Heavy-chain mutations at the interface of an antibody Fv with a JAB domain protein

The surface covered by the antibody Fv lay on a JAB domain-containing protein from Burkholderiales. It comprised β-strand residues flanked by helices and loops, and it mixed aromatic and aliphatic side chains with acidic groups and arginines. Every gain, loss and neutral effect described here was a computational estimate, as was every structure, and none was measured.

Target sequence: MKSLEFGVGLWSALMGDLHHRGQGRRESGAFLLGRVTDTAKVVYDWLTYDELDPQSLKYPIVRLDSSAFAHLWEGCATRQLEVVADIHTHPHGPAQSRSDRAYPMIALTGHIALIAPNFARGPVMPKDISFNVYQGEGRWHSYYRSDAAALIKIL

Starting Fv: VH: EVQLVESGGGLVQPGGSLRLSCAASGFTIGNYMMNWVRQAPGKGLEWVANISFFGKVKYYVDSVRGRFTISRDNAKNSLYLQMNSLRAEDTAVYYCAREPVIPNFSGFGTLDYWGQGTLVTVSS VL: DIQMTQSPSTLSASVGDRVTITCRASQSINDNLAWYQQKPRKAPKLLIYKASILQSGVPSRFSGSGSGTEFTLTISSLQPDDFATYYCQQAYSVRLTFGGGTKVEIK

Modelled complex:
Amino acid sequence: MKSLEFGVGLWSALMGDLHHRGQGRRESGAFLLGRVTDTAKVVYDWLTYDELDPQSLKYPIVRLDSSAFAHLWEGCATRQLEVVADIHTHPHGPAQSRSDRAYPMIALTGHIALIAPNFARGPVMPKDISFNVYQGEGRWHSYYRSDAAALIKIL
Amino acid sequence: EVQLVESGGGLVQPGGSLRLSCAASGFTIGNYMMNWVRQAPGKGLEWVANISFFGKVKYYVDSVRGRFTISRDNAKNSLYLQMNSLRAEDTAVYYCAREPVIPNFSGFGTLDYWGQGTLVTVSS
Amino acid sequence: DIQMTQSPSTLSASVGDRVTITCRASQSINDNLAWYQQKPRKAPKLLIYKASILQSGVPSRFSGSGSGTEFTLTISSLQPDDFATYYCQQAYSVRLTFGGGTKVEIK
């Protein structure tokens, strides 16, 4: 399992961005963009769900249409980036909901989905999130607390 | 034709502020990471700041961190550097530089086009 | 940060000479090295990236070699247009650093 890496200050900036977009009262999310090395998945940038679809934060369940995904994939291809994870926020705890498990944003084995608690209202540290790895066929392996923190390296 | 044109330089007293702009033409700035590089009179090149494609990720040389803010407006095809609390040692020509995506290159960091620079002089 | 050490700082040469400039990194940067040419009062111009790949439009008399910590820029037969200052730059870290420069002067 490769760890997810954030350069100095990126984790705090991501939490701040997600909180701002959620306005402290609604869920928000983003695709984390980067490159995969021999040892890690390195985050270089992100695109938020509302940047891809301005209506995406309107409802409790985030759904992006094929046009939004086409923009995501084209943006990645043009810039030679990959989606290395996604992240979204919850009102309270970081565990995946039933809907989160049933409808992954990206349904590929090994895909990483992070969930930040408390609408990403700071401070949120890696030990406070869930780190969820898709296993295919609706199955997930989930890490919490120190196990989640061990998979997220802040440089 | 690819062009980068810096503006906003000038003479300013220590502790003052300036905002540099860089207007891009002949290409879409949003497809590139962007950098500011400076050169003090008679000295070598010093990297100042970098900004990611969508503006979310920013890095700074230690001597300017907390004083300078790099930003971009992809819709206006422009890059900016807000410089606060200026010091005499910030006196330099400031270059805007484009960082292309290079296939199979493990790092970014090659600067393929540079503007002609704008002079910032910080003096009493 | 990764320190880049360039040598020599100044070099005198005649048209037609073979010129070699060296650059050393404080840690391995694999092949993540670029070379730039700068003429007085002008912006730098990219010559070589990834240690050895010529940028489009750069004359073939320029070549680069090396990996790890030791790199060279070679001009096989110096031309009048080549009198300039040359900088190496590591592209391994997002926090870019440049060598101190090598001024190539007419002998």
């Amino acid at each position: 399992m490769k760890s997810l890496e954030f350069g100095v200050g990126l984790w705090s900036a991501l939490m701040g961005d997600l909180h701002h977009r959620g306005q402290g009262r609604r869920e928000s999310g983003a695709f984390l963009l980067g490159r995969v090395t021999d040892t890690a998945k390195v985050v270089y940038d992100w695109l938020t769900y509302d940047e891809l679809d301005p209506q995406s934060l309107k409802y409790p369940i985030v759904r992006l249409d094929s046009s939004a995904f086409a923009h995501l994939w084209e943006g990645c291809a043009t810039r030679q980036l990959e989606v290395v994870a996604d992240i979204h926020t919850h009102p309270h705890g970081p565990a995946q909901s039933r809907s989160d498990r049933a409808y992954p944003m990206i349904a590929l084995t090994g895909h990483i989905a992070l969930i930040a608690p408390n609408f990403a209202r700071g401070p949120v540290m890696p030990k406070d999130i869930s780190f969820n790895v898709y296993q295919g066929e609706g199955r997930w392996h989930s890490y919490y607390r120190s196990d989640a923190a061990a998979l997220i390296k802040i440089l | 034709e690819v062009q980068l044109v810096e503006s906003g330089g000038g003479l300013v007293q220590p502790g003052g502020s300036l905002r540099l702009s860089c207007a891009a033409s002949g290409f879409t700035i949003g497809n590139y990471m962007m950098n500011w590089v400076r050169q003090a009179p008679g000295k070598g090149l010093e990297w100042v700041a970098n900004i990611s494609f969508f503006g979310k990720v920013k890095y700074y040389v230690d001597s300017v961190r907390g004083r300078f803010t790099i930003s971009r407006d992809n819709a206006k095809n422009s890059l900016y550097l807000q410089m606060n609390s200026l010091r005499a040692e910030d006196t330099a020509v400031y270059y805007c530089a484009r960082e292309p995506v290079i296939p199979n290159f493990s790092g970014f960091g090659t600067l393929d086009y540079w503007g002609q620079g704008t002079l910032v002089t910080v003096s009493s | 940060d990764i320190q880049m050490t360039q040598s020599p700082s100044t070099l005198s040469a005649s048209v037609g000479d073979r010129v070699t400039i060296t650059c050393r990194a404080s840690q391995s940067i694999n092949d993540n090295l670029a070379w730039y040419q700068q003429k007085p009062r002008k912006a730098p111009k990219l010559l070589i990236y990834k240690a050895s790949i010529l940028q489009s439009g750069v004359p073939s008399r320029f070549s680069g070699s090396g990996s790890g910590t030791e790199f060279t820029l070679t001009i096989s037969s110096l031309q009048p247009d080549d009198f300039a200052t040359y900088y190496c730059q590591q592209a391994y870290s997002v926090r870019l650093t440049f060598g101190g420069g090598t001024k190539v002067e007419i002998k």

Numbering was sequential along each chain and followed no antibody scheme. In the starting model, the contacts came from heavy-chain loops, with no light-chain contribution. CDR-H2 lay against the target strand running from Tyr44 to Leu47, CDR-H1 met target Thr78 and Arg79, and CDR-H3 reached target Arg35, Tyr44, Arg79 and Gln80. Each step was compared with the parent sequence, meaning the best design up to that point.

The first step combined heavy-chain P103L and F108N in CDR-H3, where Pro103 grazed target Gln80 and Phe108 rested on target Tyr44. Predicted binding was greatly reduced, and the parent sequence was kept. The variant could not be placed reliably on the target. Exchanging a nonpolar partner of the tyrosine for a polar amide was a plausible cause, although the two mutations were not separated.

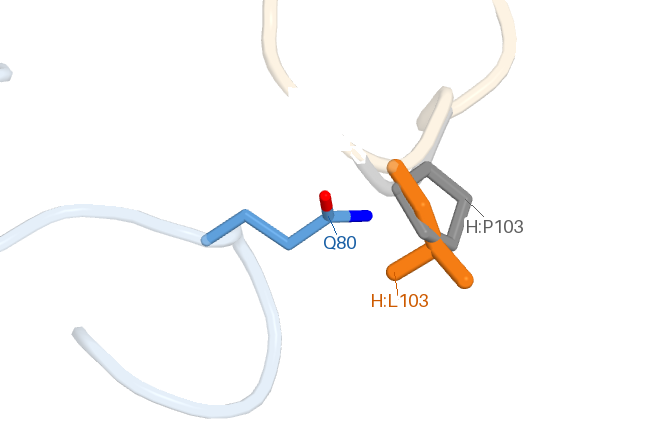
Heavy-chain P103L beside target Gln80, with the old side chain in gray, the new one in orange and the target in blue. Each close-up shows one of several predicted models, with close polar atoms joined by dashes; the description keeps to bonds found in a majority of the models.

Heavy-chain E99D shortened an acidic CDR-H3 residue that had no consistent contact with the target. The variant outperformed the parent sequence in silico and replaced it. Asp99 made no consistent contact either, so the contacts did not explain the gain.

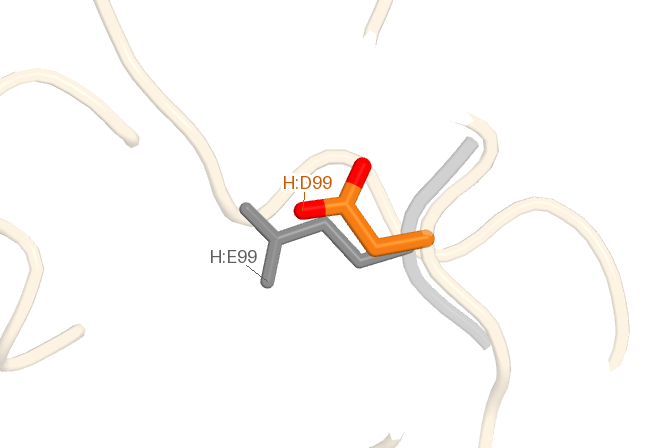
Heavy-chain E99D, with no target residue near enough to be drawn.

The next step introduced heavy-chain S52A and F53A in CDR-H2. Ser52 had hydrogen-bonded to target Asp45, while Phe53 made a backbone hydrogen bond to that residue and lay against target Arg79 and Leu81. The modelled interface deteriorated sharply, and both mutations were discarded. No dependable complex emerged, perhaps because the alanines removed a hydroxyl suited to the aspartate along with a ring that covered the leucine and arginine.

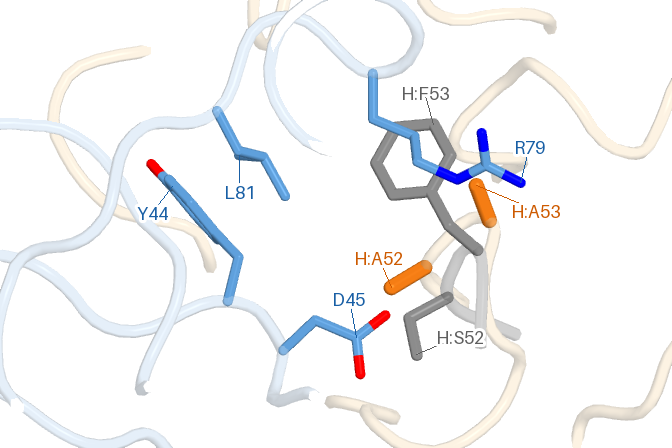
Heavy-chain S52A and F53A with target Tyr44, Asp45, Arg79 and Leu81.

Heavy-chain G30S, N31T and K56S were then made together. The Gly30 backbone and Asn31 had hydrogen-bonded to target Arg79. Lys56 had lain along target Asp45 and Trp46, bonded to the tryptophan's backbone and formed a salt bridge with target Glu51. The variant underperformed badly in silico and was dropped, its binding mode uncertain. Serine lacks the reach and charge needed for that salt bridge, but the CDR-H1 mutations may also have contributed.

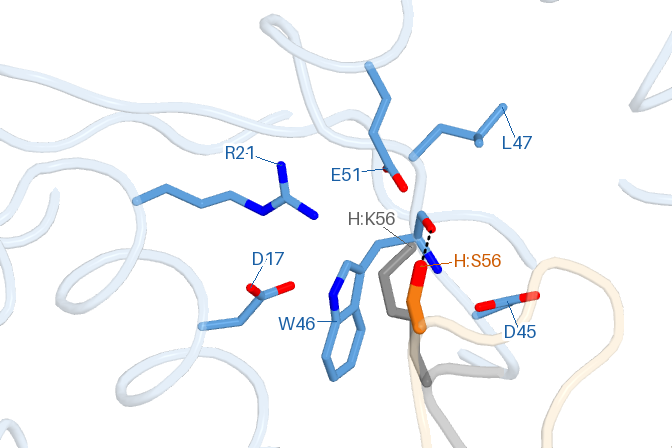
Heavy-chain K56S with target residues including Arg21, Asp45, Trp46 and Glu51.

Heavy-chain S52N, F53W and F108L altered the serine bonded to target Asp45, the ring on target Arg79 and Leu81, and the ring on target Tyr44. A large reduction in predicted binding left the parent sequence in place. With no reliable arrangement to inspect, the cause remained open, though the larger CDR-H2 side chains may have crowded a closely fitted site.

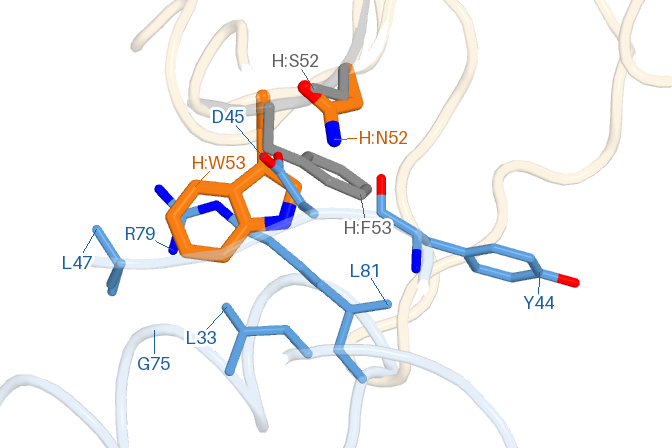
Heavy-chain S52N and F53W, laid onto the earlier design's pose, near target Asp45, Arg79 and Leu81.

In CDR-H3, heavy-chain V101F and F105L replaced residues that only brushed the target, Val101 at target Arg35, Arg79 and Gln80, and Phe105 at target Arg35. The modelled interface improved, and both mutations were carried forward. Heavy-chain Phe101 made a backbone hydrogen bond to target Arg35 and packed against both that arginine and target Tyr44. Heavy-chain Leu105 had no persistent contact, while heavy-chain Val57 gained packing against target Trp46. The new ring was the likelier contributor, since a flat aromatic face suits both guanidinium and phenol groups, but this step did not isolate it.

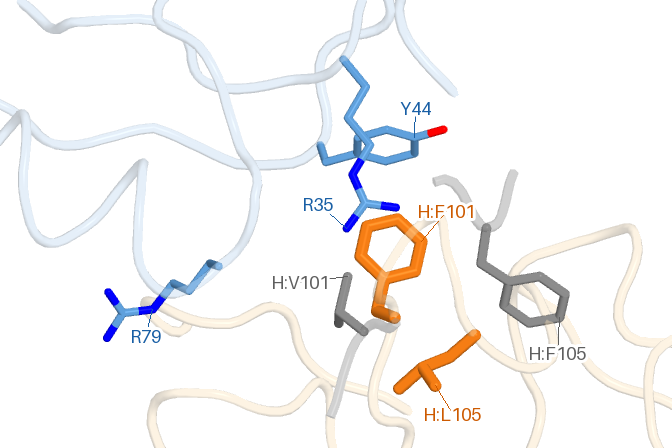
Heavy-chain V101F and F105L with target Arg35, Tyr44 and Arg79.

Heavy-chain I102T, G107K and F108P followed in the same loop. Ile102 had rested on target Gln80 and Phe108 on target Tyr44, whereas Gly107 had no regular partner. Predicted binding was greatly improved, and the variant became the parent sequence. Thr102 formed a backbone hydrogen bond to target Arg35, Pro108 kept the tyrosine contact, and Lys107 found no regular partner. Target Tyr44 also gained packing from heavy-chain Met33 and a backbone hydrogen bond with heavy-chain Ser106. These wider changes suggested that the loop had settled differently, possibly helped by the restricted backbone of proline, although no single mutation could be credited.

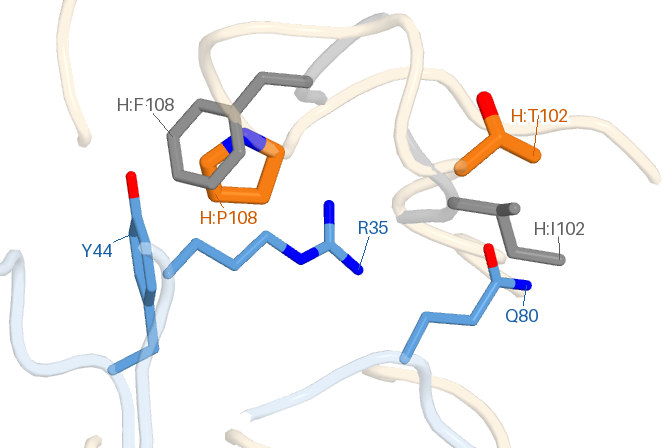
Heavy-chain I102T and F108P with target Arg35, Tyr44 and Gln80.

The following step comprised heavy-chain N31D, G55Y and T102D. Asn31 had hydrogen-bonded to target Arg79, Gly55 had lightly touched target Asp45, and Thr102 had made its backbone bond to target Arg35. The variant underperformed by a wide margin in silico and was set aside. It had no well-defined placement, even though the aspartates replaced neighbours of arginines. Tyrosine may have been hard to accommodate where CDR-H2 had a glycine, but the added charges could not be excluded as causes.

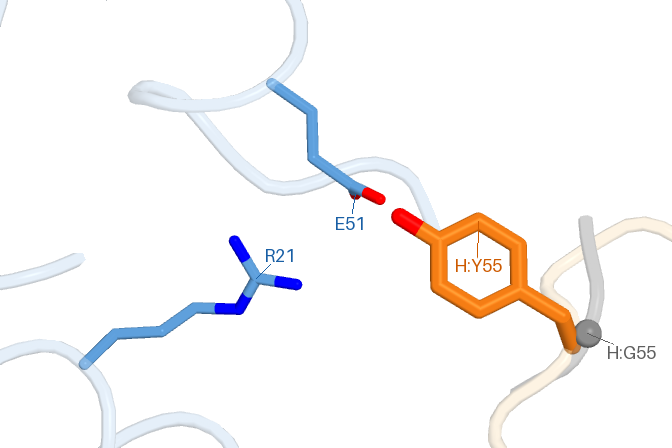
Heavy-chain G55Y, laid onto the earlier design's pose, with target Arg21 and Glu51.

Heavy-chain F53Q was made alone, changing the residue that covered target Arg79 and Leu81 and had a backbone bond to target Asp45. Predicted binding was severely reduced, so phenylalanine stayed. No trustworthy complex was obtained. Because glutamine offers the same backbone groups, the loss pointed to the ring and its broad nonpolar surface.

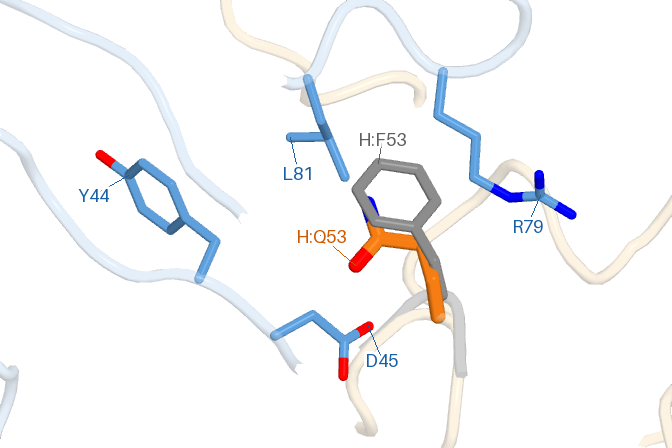
Heavy-chain F53Q, laid onto the earlier design's pose, with target Tyr44, Asp45, Arg79 and Leu81.

Heavy-chain Y59K and F101Q exchanged two aromatic residues for polar ones. Tyr59 had packed against target Val8 and Leu10 and bonded to the valine's backbone, while Phe101 had engaged target Arg35 and Tyr44. The modelled interface deteriorated markedly, and neither mutation was retained. Lys59 kept the hydrogen bond without the packing, and Gln101 merely skimmed target Arg35. Also lost were the packing of heavy-chain Met33 on target Tyr44, that of heavy-chain Ser52 on target Asp45, and the backbone bond of heavy-chain Thr102. Flexible polar side chains apparently could not replace one or both rings.

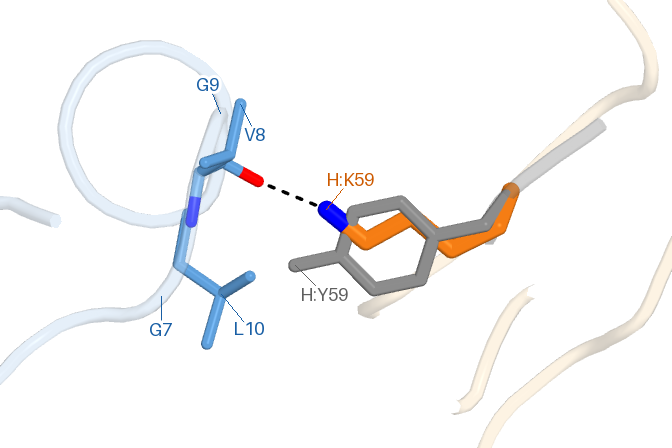
Heavy-chain Y59K with target Gly7, Val8, Gly9 and Leu10.

Heavy-chain F101V returned the residue lying against target Arg35 and Tyr44 to its starting identity. This greatly reduced predicted binding, and the parent sequence stood. Valine still touched both residues and kept the backbone hydrogen bond, although heavy-chain Tyr59 lost its packing on target Leu10. The step isolated a preference for phenylalanine over valine in this background. The contacts explained it only partly, but the ring probably covered more of the same partners.

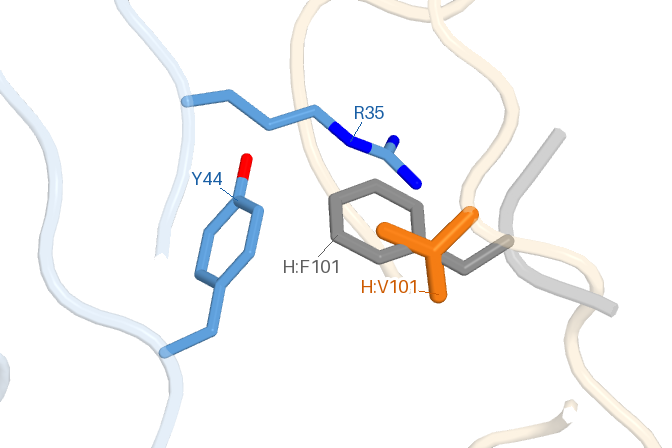
Heavy-chain F101V with target Arg35 and Tyr44.

Heavy-chain F53I, F54T and F101Y came next. Phe53 had covered target Arg79 and Leu81, and Phe101 target Arg35 and Tyr44. Phe54 had sat among target Leu33, Asp45, Leu47 and Arg79, with a backbone bond to the aspartate. In silico, the variant underperformed heavily and was rejected, yielding no credible binding geometry. The smaller β-branched residues probably filled the leucine-lined surface poorly, and the effect of tyrosine at position 101 could not be judged separately.

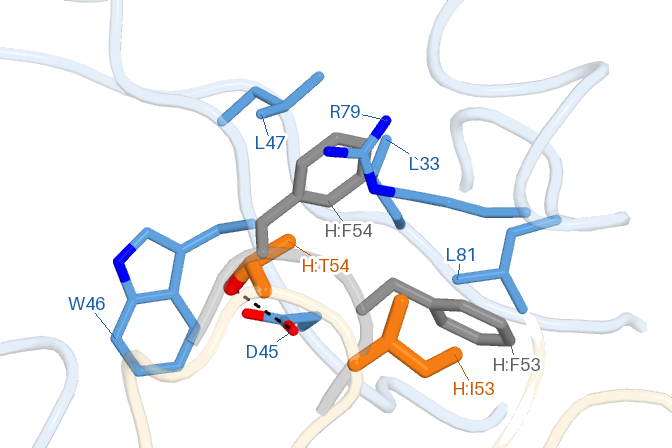
Heavy-chain F53I and F54T with target residues including Leu33, Asp45, Leu47, Arg79 and Leu81.

Heavy-chain L105D placed an acid at a position in glancing contact with target Arg35. Predicted binding was essentially unchanged, and the parent sequence kept its leucine. Asp105 also only grazed the arginine, without a salt bridge, and heavy-chain Ser106 lost its backbone bond to target Tyr44. The position seemed too peripheral for a complementary charge to help.

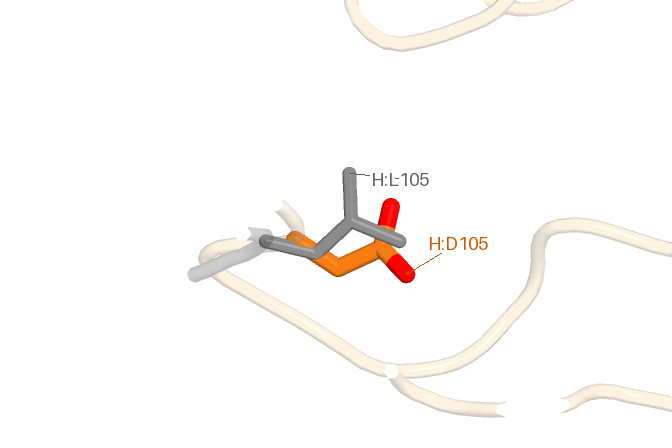
Heavy-chain L105D, with no target residue close enough to be shown.

In CDR-H1, heavy-chain I29L changed a residue with no sustained target contact. The modelled interface neither improved nor deteriorated appreciably, and the mutation was not adopted. Leu29 likewise had no such contact, consistent with a conservative exchange outside the binding surface.

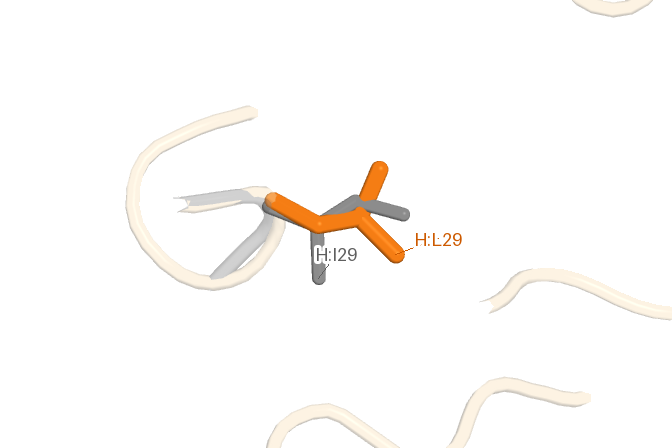
Heavy-chain I29L, with no target residue within drawing range.

Heavy-chain P103V replaced a proline that now packed against target Gln80. The variant performed about as well as the parent sequence in silico and did not displace it. Val103 preserved the packing and added a backbone hydrogen bond to the glutamine, while the bond between heavy-chain Ser106 and target Tyr44 disappeared. The gain and loss may have offset each other.

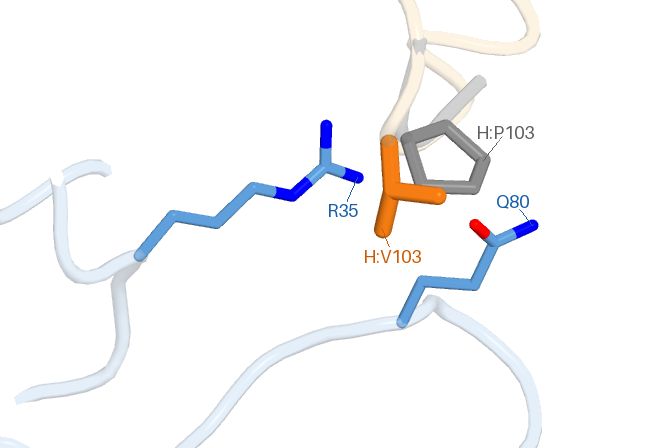
Heavy-chain P103V with target Arg35 and Gln80.

Heavy-chain S52K, F54N and Y59M changed the serine bonded to target Asp45, the ring among target Leu33, Asp45, Leu47 and Arg79, and the tyrosine on target Val8 and Leu10. Predicted binding was strongly reduced, and the mutations were abandoned. The Fv had no convincing position on the target. Lysine may have been too long for the serine's place despite the nearby acid, and asparagine too polar for the leucines, but their shares were unresolved.

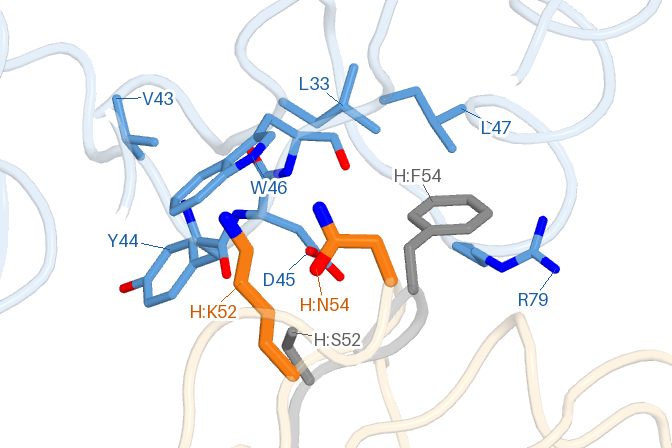
Heavy-chain S52K and F54N, laid onto the earlier design's pose, near target Leu33, Asp45, Leu47 and Arg79.

Heavy-chain G55D and P108R introduced charges where glycine had brushed target Asp45 and proline had rested on target Tyr44. The modelled interface deteriorated substantially, and the parent sequence was retained. Asp55 remained in marginal contact with the target aspartate, whereas Arg108 had no stable partner. Heavy-chain Met33 and Ser52 lost their packing on target Tyr44 and Asp45, respectively, and heavy-chain Lys56 no longer lay near the like charge of target Arg21. Uncovering the tyrosine, bringing acids together, or both probably outweighed any relief of that repulsion.

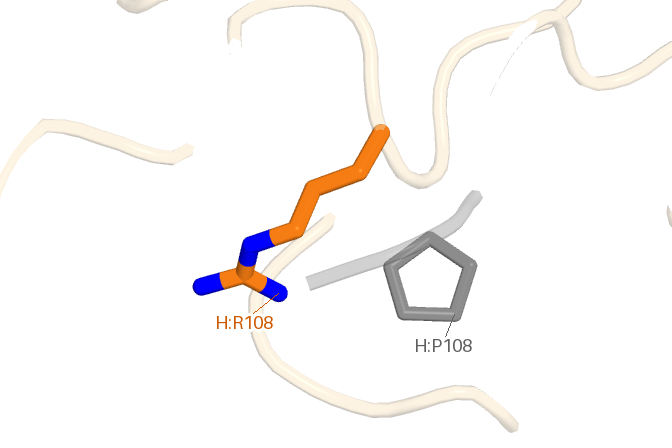
Heavy-chain P108R, with the old binder laid onto the new pose and no target residue near enough to be drawn.

The best design overall carried heavy-chain E99D, V101F, I102T, F105L, G107K and F108P, all in CDR-H3. It far outperformed the starting Fv in silico, and its interface was predicted with confidence.

Final Fv: VH: EVQLVESGGGLVQPGGSLRLSCAASGFTIGNYMMNWVRQAPGKGLEWVANISFFGKVKYYVDSVRGRFTISRDNAKNSLYLQMNSLRAEDTAVYYCARDPFTPNLSKPGTLDYWGQGTLVTVSS VL: DIQMTQSPSTLSASVGDRVTITCRASQSINDNLAWYQQKPRKAPKLLIYKASILQSGVPSRFSGSGSGTEFTLTISSLQPDDFATYYCQQAYSVRLTFGGGTKVEIK

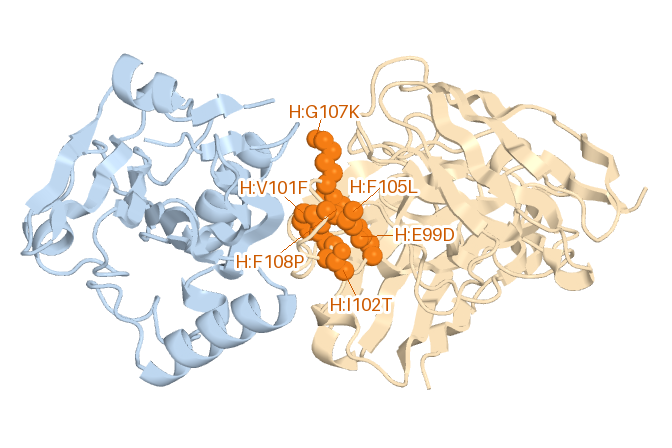
The whole final complex, with the target in pale blue, the Fv in pale orange and side chains that differ from the start as orange spheres.

Taken together, the predictions favored a heavy-chain interface with CDR-H2 held against the target strand around Asp45, and CDR-H3 against target Arg35 and Tyr44. Single mutations gave the clearest support to phenylalanine at heavy-chain position 53, over target Arg79 and Leu81, and at position 101, against target Arg35 and Tyr44. They also favored aspartate over glutamate at heavy-chain position 99, for reasons the contacts did not reveal.

Combined mutations supported, less directly, a small hydrogen-bonding residue at heavy-chain position 52, aromatic rings at 54 and 59 for the target's aliphatic patches, glycine at 55, and lysine at 56 to reach target Glu51. Heavy-chain Thr102, Lys107 and Pro108 were favored as a set, while positions 29, 103 and 105 each tolerated the mutation made there alone. The predictions argued against shrinking the interface rings at heavy-chain positions 53, 54, 59 and 101 or replacing them with polar side chains and, more tentatively, against bulk or charge at 52 and 55 or a polar side chain at 108.